Substitutions in a two-helix minibinder against a MarR-family transcriptional regulator

A binder for this site has to satisfy two kinds of surface at once. Much of the target face is greasy, built from leucine, isoleucine, phenylalanine and methionine side chains on several helices, and it favors apolar partners that can be buried away from water. Arginines, glutamates and polar side chains are set among and around these residues, and they lose water contacts when covered unless the binder offers something in return. The problem is to decide, position by position, where the binder should be greasy, where it should be charged, and how large each side chain can be.

The target is a DNA-binding transcriptional regulator of the MarR family from Bacillales. The binder is a minibinder of 63 residues. Everything reported here, structures and effects alike, is what a structure prediction model leads one to expect, and real binding may differ.

Target sequence: MRTPRGSRIARNQRLQEGAKPMAKERLPKPIYEQLAYFRYQIRKFIRFSEEAARSKGLTPQYHQLMLSIMGFPGREHATPKELAERLQITPNSCIELIQRCEELDLVQRFPNPNDRRSIFIRLTDAAKEILEELSEIHMEELKRAGLLEFKDYSHLDSNEA
Starting binder sequence: SKEEEKRRKIKALYSELMSAFNKIAAILLSPELHTPDGERRIDEYLDEAERLFIAIVRVANSS

Folding the sequences together gives this model.
């Protein structure tokens, strides 16, 4: 049976289409194509992001730690306790993550001037450069994939299939 | 006129659609991207975008 509601040129075809429910079948095919394409591009972007981090010697967890330090509210350093809370992991897991990042020269410890028993964790200059590069690559890929630009569909009507 | 009201409704729905996409973009640029919660939120905003597209088409086809 003919699927399209037809173009304007087919408007006089009051077909038997009145027998079909007016449910979601009326979405124009180009809209379905755009939705499917967008979901596909998001899946590709997620994979791109993981691969980009790994190309710099990072796992997603290392990347999360670095961004949580750099993006910590009001400063560019934090205690292990604060980072464990932000990352929603156990204190022991956070200490192990910090150790691994320290072994890779991604973070460094320095004394808390207000409490000698605690330390602050900050990014090394090398880690800041890596994070900046990752941010630029992510921004470029987001633009290249068209995830920030959308067509204006306000001119579509139901007879375009 | 009815045509002007229809265009205002579509513009409002399109604004909500752009807001949903902006929220997706924010997650894509954050470390939450690599978490189940971040992926779940992306899926929720995509579902919202689909509903908004349907609404736009329905308003565009209304008489």
């Amino acid at each position: 049976m003919r699927t399209p509601r037809g173009s304007r040129i087919a408007r006089n075809q009051r077909l038997q289409e009145g027998a079909k429910p007016m449910a979601k079948e009326r979405l124009p095919k180009p809209i379905y194509e755009q939705l499917a394409y967008f979901r596909y591009q998001i899946r590709k972007f997620i994979r791109f992001s993981e691969e980009a981090a790994r190309s710099k010697g990072l796992t997603p967890q290392y990347h999360q730690l670095m961004l949580s330090i750099m993006g910590f509210p009001g400063r560019e350093h934090a205690t292990p306790k604060e980072l464990a809370e932000r990352l929603q992991i156990t204190p022991n897991s956070c200490i192990e993550l910090i150790q691994r990042c320290e072994e890779l020269d991604l973070v460094q410890r320095f004394p808390n001037p207000n409490d000698r028993r605690s330390i602050f964790i900050r990014l090394t200059d090398a880690a800041k450069e890596i994070l900046e590069e990752l941010s630029e690559i992510h921004m470029e890929e987001l633009k290249r994939a068209g995830l920030l630009e959308f067509k204006d569909y306000s001119h579509l009507d139901s007879n375009e299939a | 006129s009815k045509e002007e009201e229809k265009r205002r409704k579509i513009k409002a729905l399109y604004s909500e659609l752009m807001s949903a996409f902006n929220k997706i973009a924010a997650i894509l640029l954050s470390p939450e991207l690599h978490t189940p919660d971040g992926e779940r939120r992306i899926d929720e905003y995509l579902d919202e975008a689909e509903r908004l597209f349907i609404a736009i088409v329905r308003v565009a086809n209304s008489s």

In the starting model, two binder helices joined by a loop lie against the target. On helix 1, binder Phe21 touches target Phe38 and Phe150, Leu28 sits among Ile42, Phe45 and Leu142, and Leu29 meets His138, Met139 and Leu142. In the loop, binder Pro31 rests on target Gln64 and Leu67, while Leu33 and His34 cover the region around Ile46 and Ser49. On helix 2, binder Asp47 and Glu50 both form salt bridges with target Arg39, Phe53 contacts Ile31, Leu35 and Tyr153, and Ile54 and Val57 reach Leu27. This design is the first reference. Each round tests one substitution on the current reference, which changes only when a variant is predicted to bind better.

The first round tests S19N on helix 1. Ser19 has no steady contact with the target. Predicted affinity is essentially unchanged, and the reference stays as it is. Asn19 finds no steady contact either, so exchanging one small polar side chain for another away from the interface plausibly has little to act on.

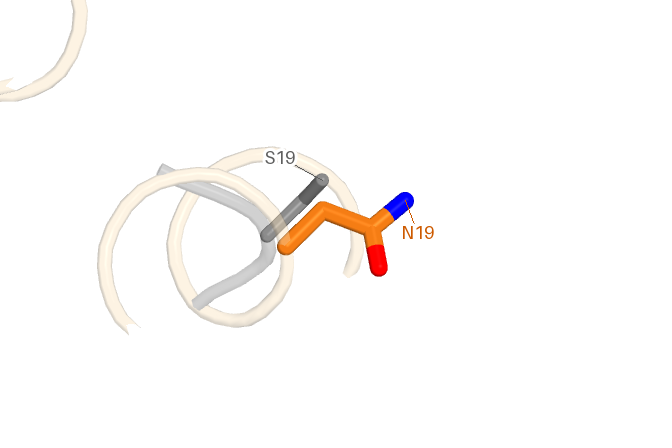
Close-up of S19N, with the old side chain in gray and the new one in orange; no target residue, which would be blue, is close enough to be drawn. Each close-up shows one of several predicted models, with close polar atoms joined by dashes; a bond that most other predictions lack is treated as absent in the text.

The second round turns to helix 2 with F53L. Phe53 lies against target Ile31, Leu35 and Tyr153. The substitution is computed to be neutral, and Phe53 is kept. Leu53 still touches Ile31 and Leu35 but no longer Tyr153. The likely reason is that leucine, also apolar, preserves most of the greasy contact in this version of the binder.

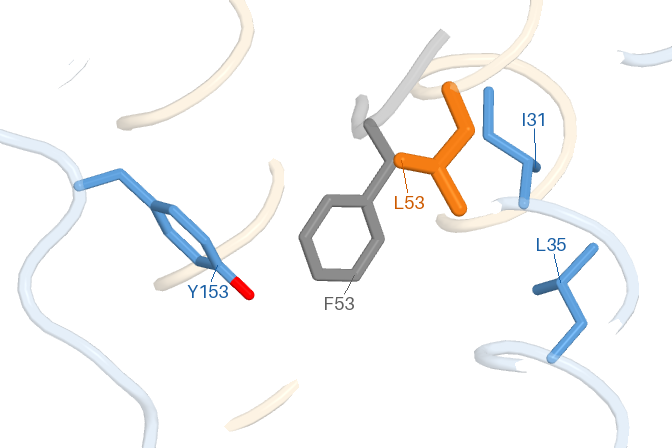
Close-up of F53L with target residues Ile31, Leu35 and Tyr153.

Round three makes F21W on helix 1, where Phe21 touches target Phe38 and Phe150. The prediction separates the two designs by no meaningful margin, so the reference is retained. Trp21 keeps both contacts, adds Leu147, and its side chain hydrogen-bonds to the backbone of Leu147, but the modelled pose shifts. The added contacts may be offset by that shift, though the model does not settle the point.

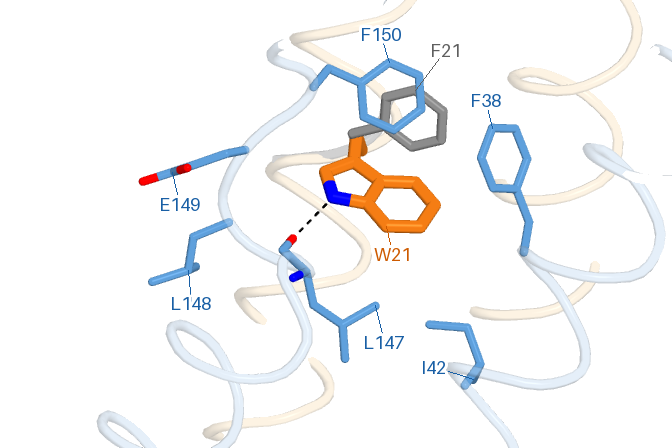
Close-up of F21W with target residues Phe38, Ile42, Leu147, Leu148, Glu149 and Phe150.

Round four tries I54L on helix 2. Ile54 contacts target Leu27. Again the predicted effect is close to nil, and isoleucine remains. Leu54 holds the same contact, while binder Tyr14, Leu17 and Phe53 all move into touch with target Phe150. Isoleucine and leucine have the same size and greasiness, which probably explains the similar result; the extra contacts bring no clear predicted benefit.

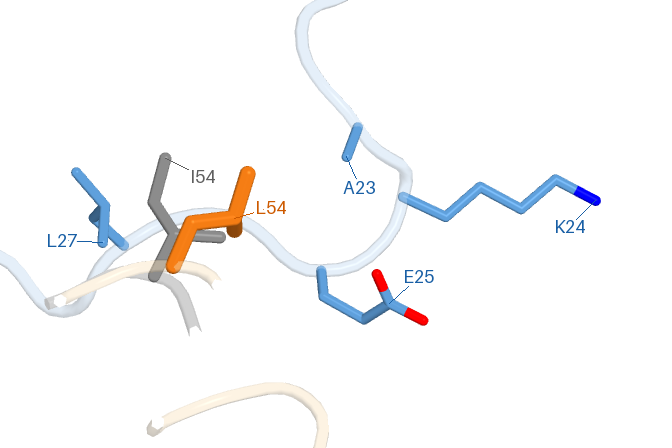
Close-up of I54L with target residues Ala23, Lys24, Glu25 and Leu27.

Round five returns to position 53 with F53M, again replacing the phenylalanine that meets target Ile31, Leu35 and Tyr153. Predicted binding is about level with the reference, which does not change. Met53, like Leu53, keeps Ile31 and Leu35 and loses Tyr153. In this background, a flexible apolar side chain seems to be an adequate stand-in for the aromatic ring.

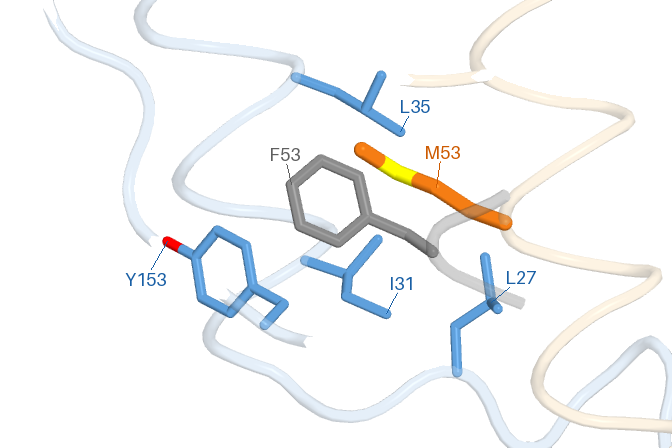
Close-up of F53M with target residues Leu27, Ile31, Leu35 and Tyr153.

Round six tests F21R, exchanging the aromatic side chain that touches target Phe38 and Phe150 for a long, positively charged one. Predicted binding is stronger, and F21R is carried forward as the new reference. The Arg21 side chain hydrogen-bonds to the backbone of target Leu148 and lies along Leu148 and Phe150. Elsewhere, binder Leu17 gains Phe150 and Val57 gains Ile31, while Leu28 loses Leu142 and Leu33 loses Phe45. Since Trp21 also forms a backbone hydrogen bond without a predicted gain, that bond alone is a poor explanation; a positive charge near target Glu149 is a plausible advantage.

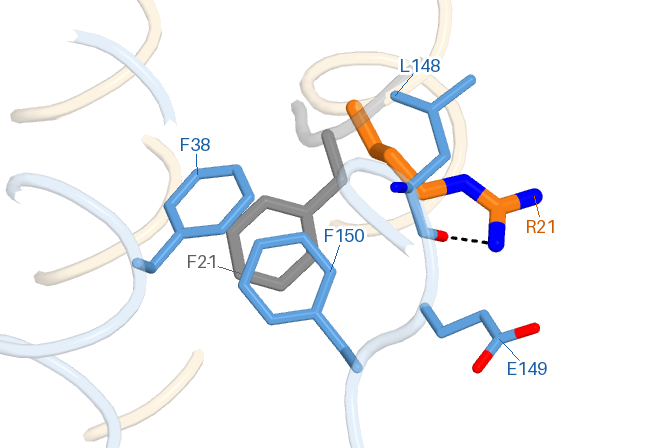
Close-up of F21R with target residues Phe38, Leu148, Glu149 and Phe150.

Round seven makes L33I in the loop. In the current reference, Leu33 has only light contact with target Phe45, Ile46, Ser49 and Gln64. The variant comes out level in the prediction, and Leu33 stays. Ile33 sits more definitely against Phe45. The two side chains are equally greasy and equal in size, so a small difference is unsurprising.

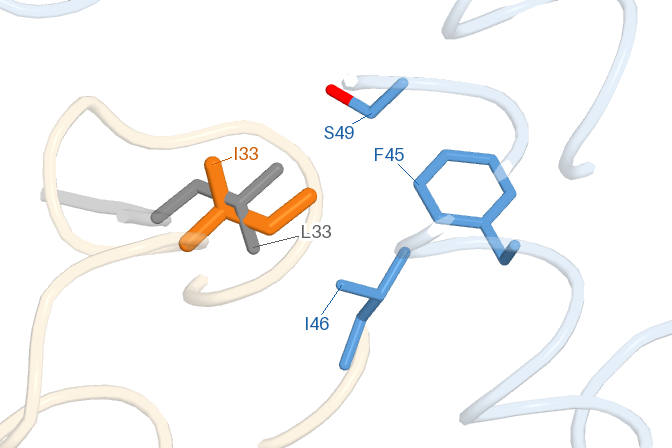
Close-up of L33I with target residues Phe45, Ile46 and Ser49.

Round eight tests V57W near the end of helix 2. Val57 touches target Ile31 and Tyr153. The substitution is computed to be favorable, and V57W joins F21R in the reference. Trp57 spreads over Glu25, Arg26, Leu27, Pro28 and Ile31, though it gives up Tyr153. The likely reason is size: a large aromatic side chain covers much more of this mixed, partly greasy patch than valine can.

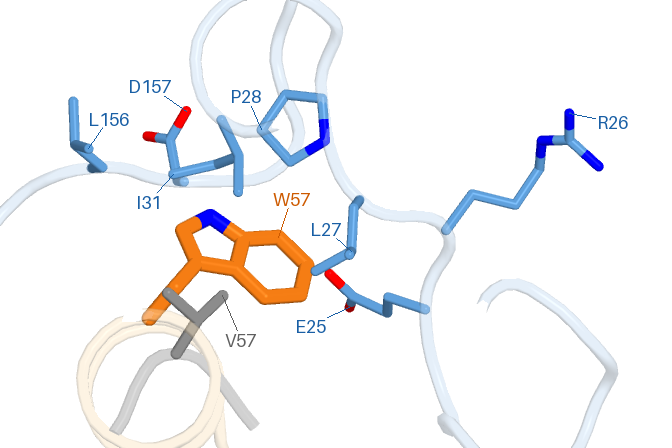
Close-up of V57W with target residues Glu25, Arg26, Leu27, Pro28, Ile31, Leu156 and Asp157.

Round nine places P31D in the loop, where Pro31 rests on target Leu67. The variant comes out ahead in the prediction and becomes the reference, now carrying F21R, V57W and P31D. Asp31 still touches Leu67, adds contact and a hydrogen bond with Ser68, and forms a salt bridge with Arg86. Nearby, binder Ala25 gains Leu142, Thr35 gains Leu87, and the backbone of Asp37 hydrogen-bonds to Gln88; in exchange, Met18 leaves Phe150, and His34 loses its hydrogen bond to Ser49 and its contact with Pro60. A negative charge facing target Arg86 is the most direct explanation, since proline has no charge to offer.

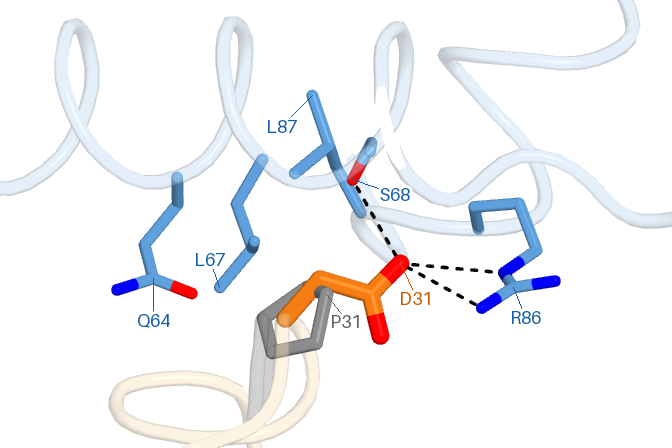
Close-up of P31D with target residues Gln64, Leu67, Ser68, Arg86 and Leu87.

Round ten tests L17F on helix 1. Leu17 touches target Phe150. Predicted affinity neither rises nor falls appreciably, and leucine is kept. Phe17 reaches Phe38 and Leu148 as well as Phe150, and binder Ile10 gains Tyr153, but Arg21 loses Leu147. The larger ring does find more surface; why this yields no predicted gain is not clear from the contacts.

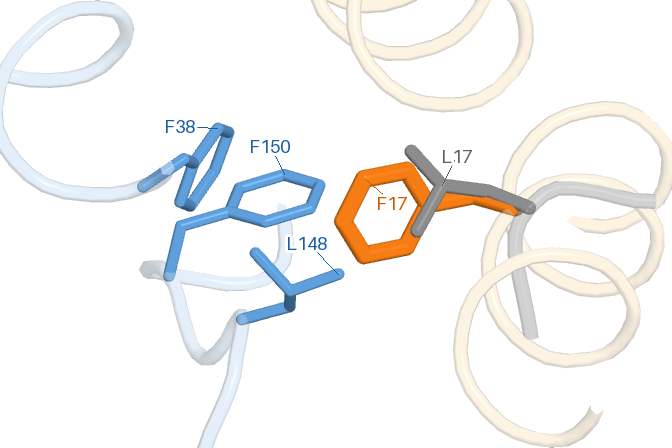
Close-up of L17F with target residues Phe38, Leu148 and Phe150.

Round eleven makes L46D on helix 2, where Leu46 lies against target Arg39. Predicted affinity falls steeply, and the substitution is dropped. Asp46 does form a salt bridge with Arg39, but the pose shifts: binder Tyr14 and Leu17 lose Phe150, Arg21 loses Leu147, and Arg21 and Ile24 move onto Phe38. Arg39 is already paired with binder Asp47 and Glu50 in the reference, so a third acid probably adds little while removing a greasy side chain.

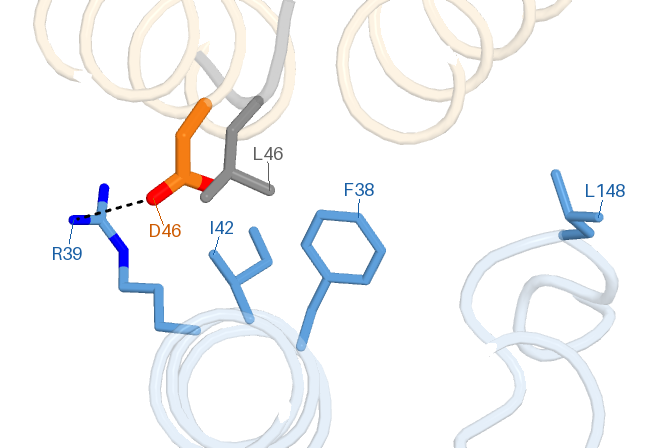
Close-up of L46D with target residues Phe38, Arg39, Ile42 and Leu148.

Round twelve tests F53S. In the current reference, Phe53 is more deeply engaged than at the start, touching target Ile31, Gln34, Leu35, Phe38, Phe150 and Tyr153. The substitution is computed to be strongly unfavorable, and Phe53 remains. Ser53 has only a marginal contact with Leu35, the pose shifts, and binder Leu17 and Arg21 lose contacts at Phe150, Leu147 and Leu148. A small polar side chain cannot fill the greasy space the ring occupied, which is the probable cause.

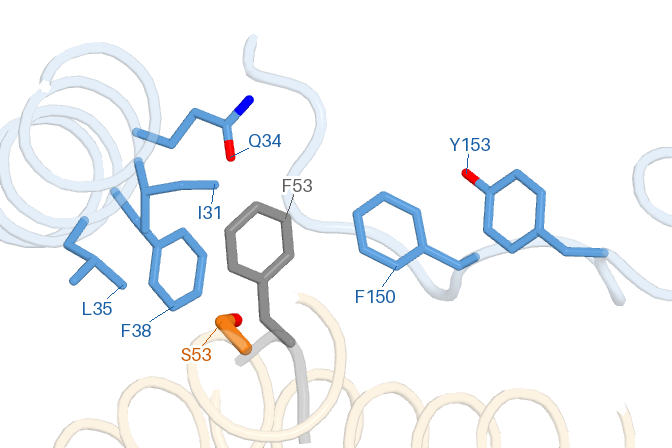
Close-up of F53S with target residues Ile31, Gln34, Leu35, Phe38, Phe150 and Tyr153.

Round thirteen returns to position 46 with L46Y, again replacing the leucine that lies against target Arg39. The variant comes out behind in the prediction, and leucine is kept. The Tyr46 side chain hydrogen-bonds to the backbone of Leu35 and touches Phe38 and Arg39. Binder Ile24 gains Phe38 and Ile42, and His34 regains a hydrogen bond to Ser49, but Tyr14 loses Phe150, Ala25 loses Leu142, and Asp37 loses its backbone hydrogen bond to Gln88. The bulk of tyrosine may disturb the neighboring contacts, at a cost its own new ones do not cover.

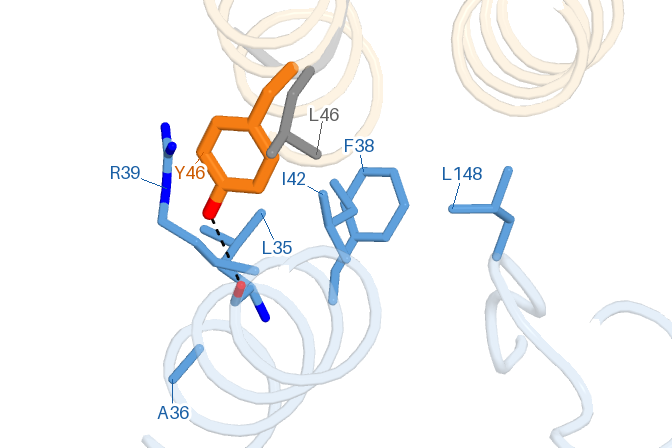
Close-up of L46Y with target residues Leu35, Ala36, Phe38, Arg39, Ile42 and Leu148.

Round fourteen makes L28E on helix 1, where Leu28 lies against target Phe45 and Ile46. Predicted binding is far weaker, and the reference stands. The model no longer settles on a reliable placement for the complex, so no new contacts can be described. The likely reason is that a negative charge is set against a greasy surface with nothing there to compensate it.

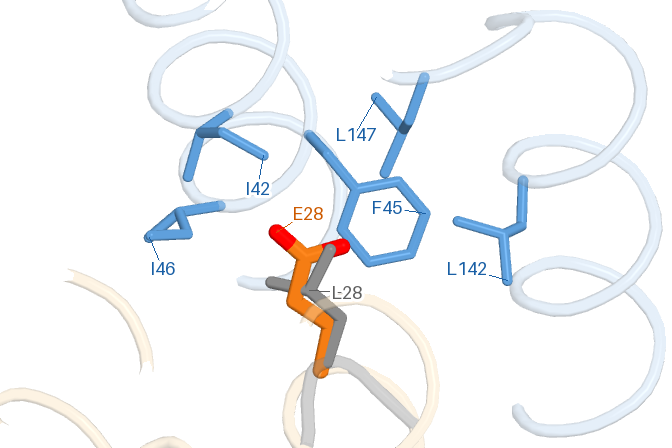
Close-up of L28E, with the variant laid onto the earlier design's pose, and target residues Ile42, Phe45, Ile46, Leu142 and Leu147.

Round fifteen tests N61H near the end of helix 2. Asn61 has no steady contact with the target. The predicted effect is negative, and asparagine is retained. His61 does touch target His155 and Leu156, and its side chain hydrogen-bonds to the backbone of Leu156. His34 also recovers its hydrogen bond to Ser49 and its contact with Pro60, but binder Arg21 loses Leu147, Ala25 loses Leu142, and Leu33 loses Ile46. These losses may outweigh the gains, but the contacts alone do not explain the result firmly.

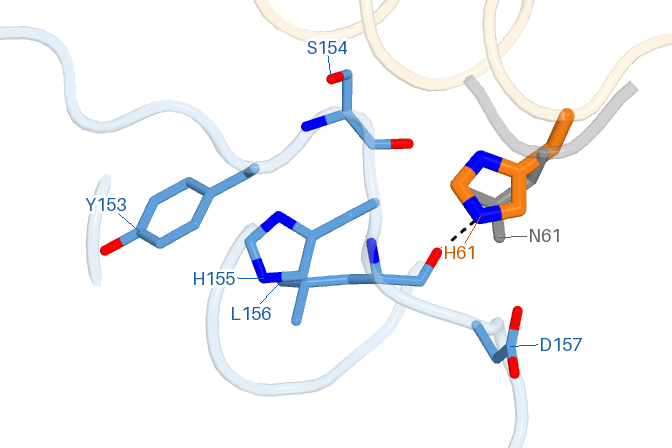
Close-up of N61H with target residues Tyr153, Ser154, His155, Leu156 and Asp157.

Round sixteen repeats F53M, this time on the reference carrying F21R, V57W and P31D, where Phe53 touches target Ile31, Gln34, Leu35, Phe38, Phe150 and Tyr153. Predicted affinity falls by a large margin, and phenylalanine is kept. Met53 holds Ile31, Gln34, Leu35 and Phe150 but loses Phe38 and Tyr153; farther away, binder Tyr14 loses Phe150, Ala25 loses Leu142, and Asp37 loses its backbone hydrogen bond to Gln88. The same substitution is neutral in the starting design, so the ring seems to matter more once it is surrounded by more of the target, including two aromatic residues that methionine no longer reaches.

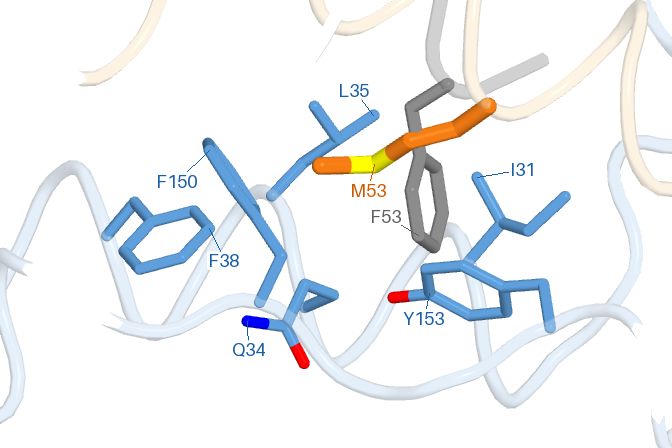
Close-up of F53M with target residues Ile31, Gln34, Leu35, Phe38, Phe150 and Tyr153.

The overall best design is therefore the starting binder with F21R/V57W/P31D, and its predicted binding is far stronger than that of the start. In its modelled complex, which is predicted with confidence, Arg21 also forms a salt bridge with target Glu149.

Best binder sequence: SKEEEKRRKIKALYSELMSARNKIAAILLSDELHTPDGERRIDEYLDEAERLFIAIWRVANSS

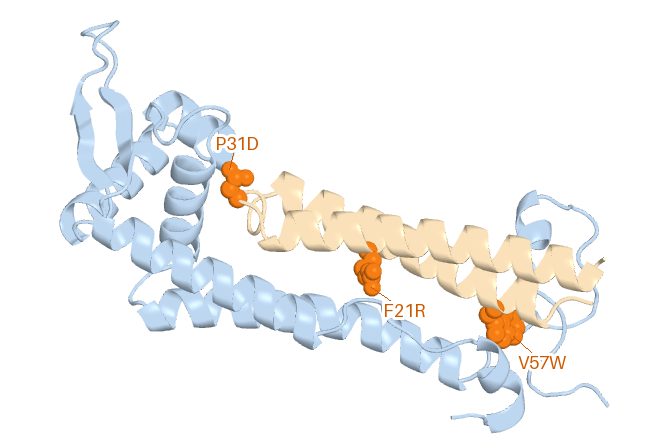
The whole final complex, with the target in pale blue, the binder in pale orange, and the side chains that differ from the start shown as orange spheres.

Taken together, the predictions favor a binder that is greasy in the middle and charged where the target offers an opposite charge. Position 53 carries much of the interface and wants phenylalanine: leucine and methionine pass in the starting design, but methionine is strongly unfavorable in the improved one, as is serine. Position 28 wants an apolar side chain against target Phe45 and Ile46, and an acid there should be avoided. Position 46 is best left as leucine, since both aspartate and tyrosine are predicted to weaken binding despite making new polar contacts.

At the edges, position 21 favors arginine, near target Glu149 and the backbone around Leu148, over phenylalanine or tryptophan. Position 31 favors aspartate, which faces Arg86 and Ser68, and position 57 favors a broad tryptophan over Leu27, Pro28 and Ile31. Binder Asp47 and Glu50 both pair with target Arg39 and look worth keeping, although neither is tested here. Swaps between similar greasy side chains at positions 33 and 54 change little, as does a larger ring at position 17. A new contact is not a gain in itself: histidine at position 61 adds several and is still predicted to bind less well, so each substitution has to be judged by what it does to the rest of the interface.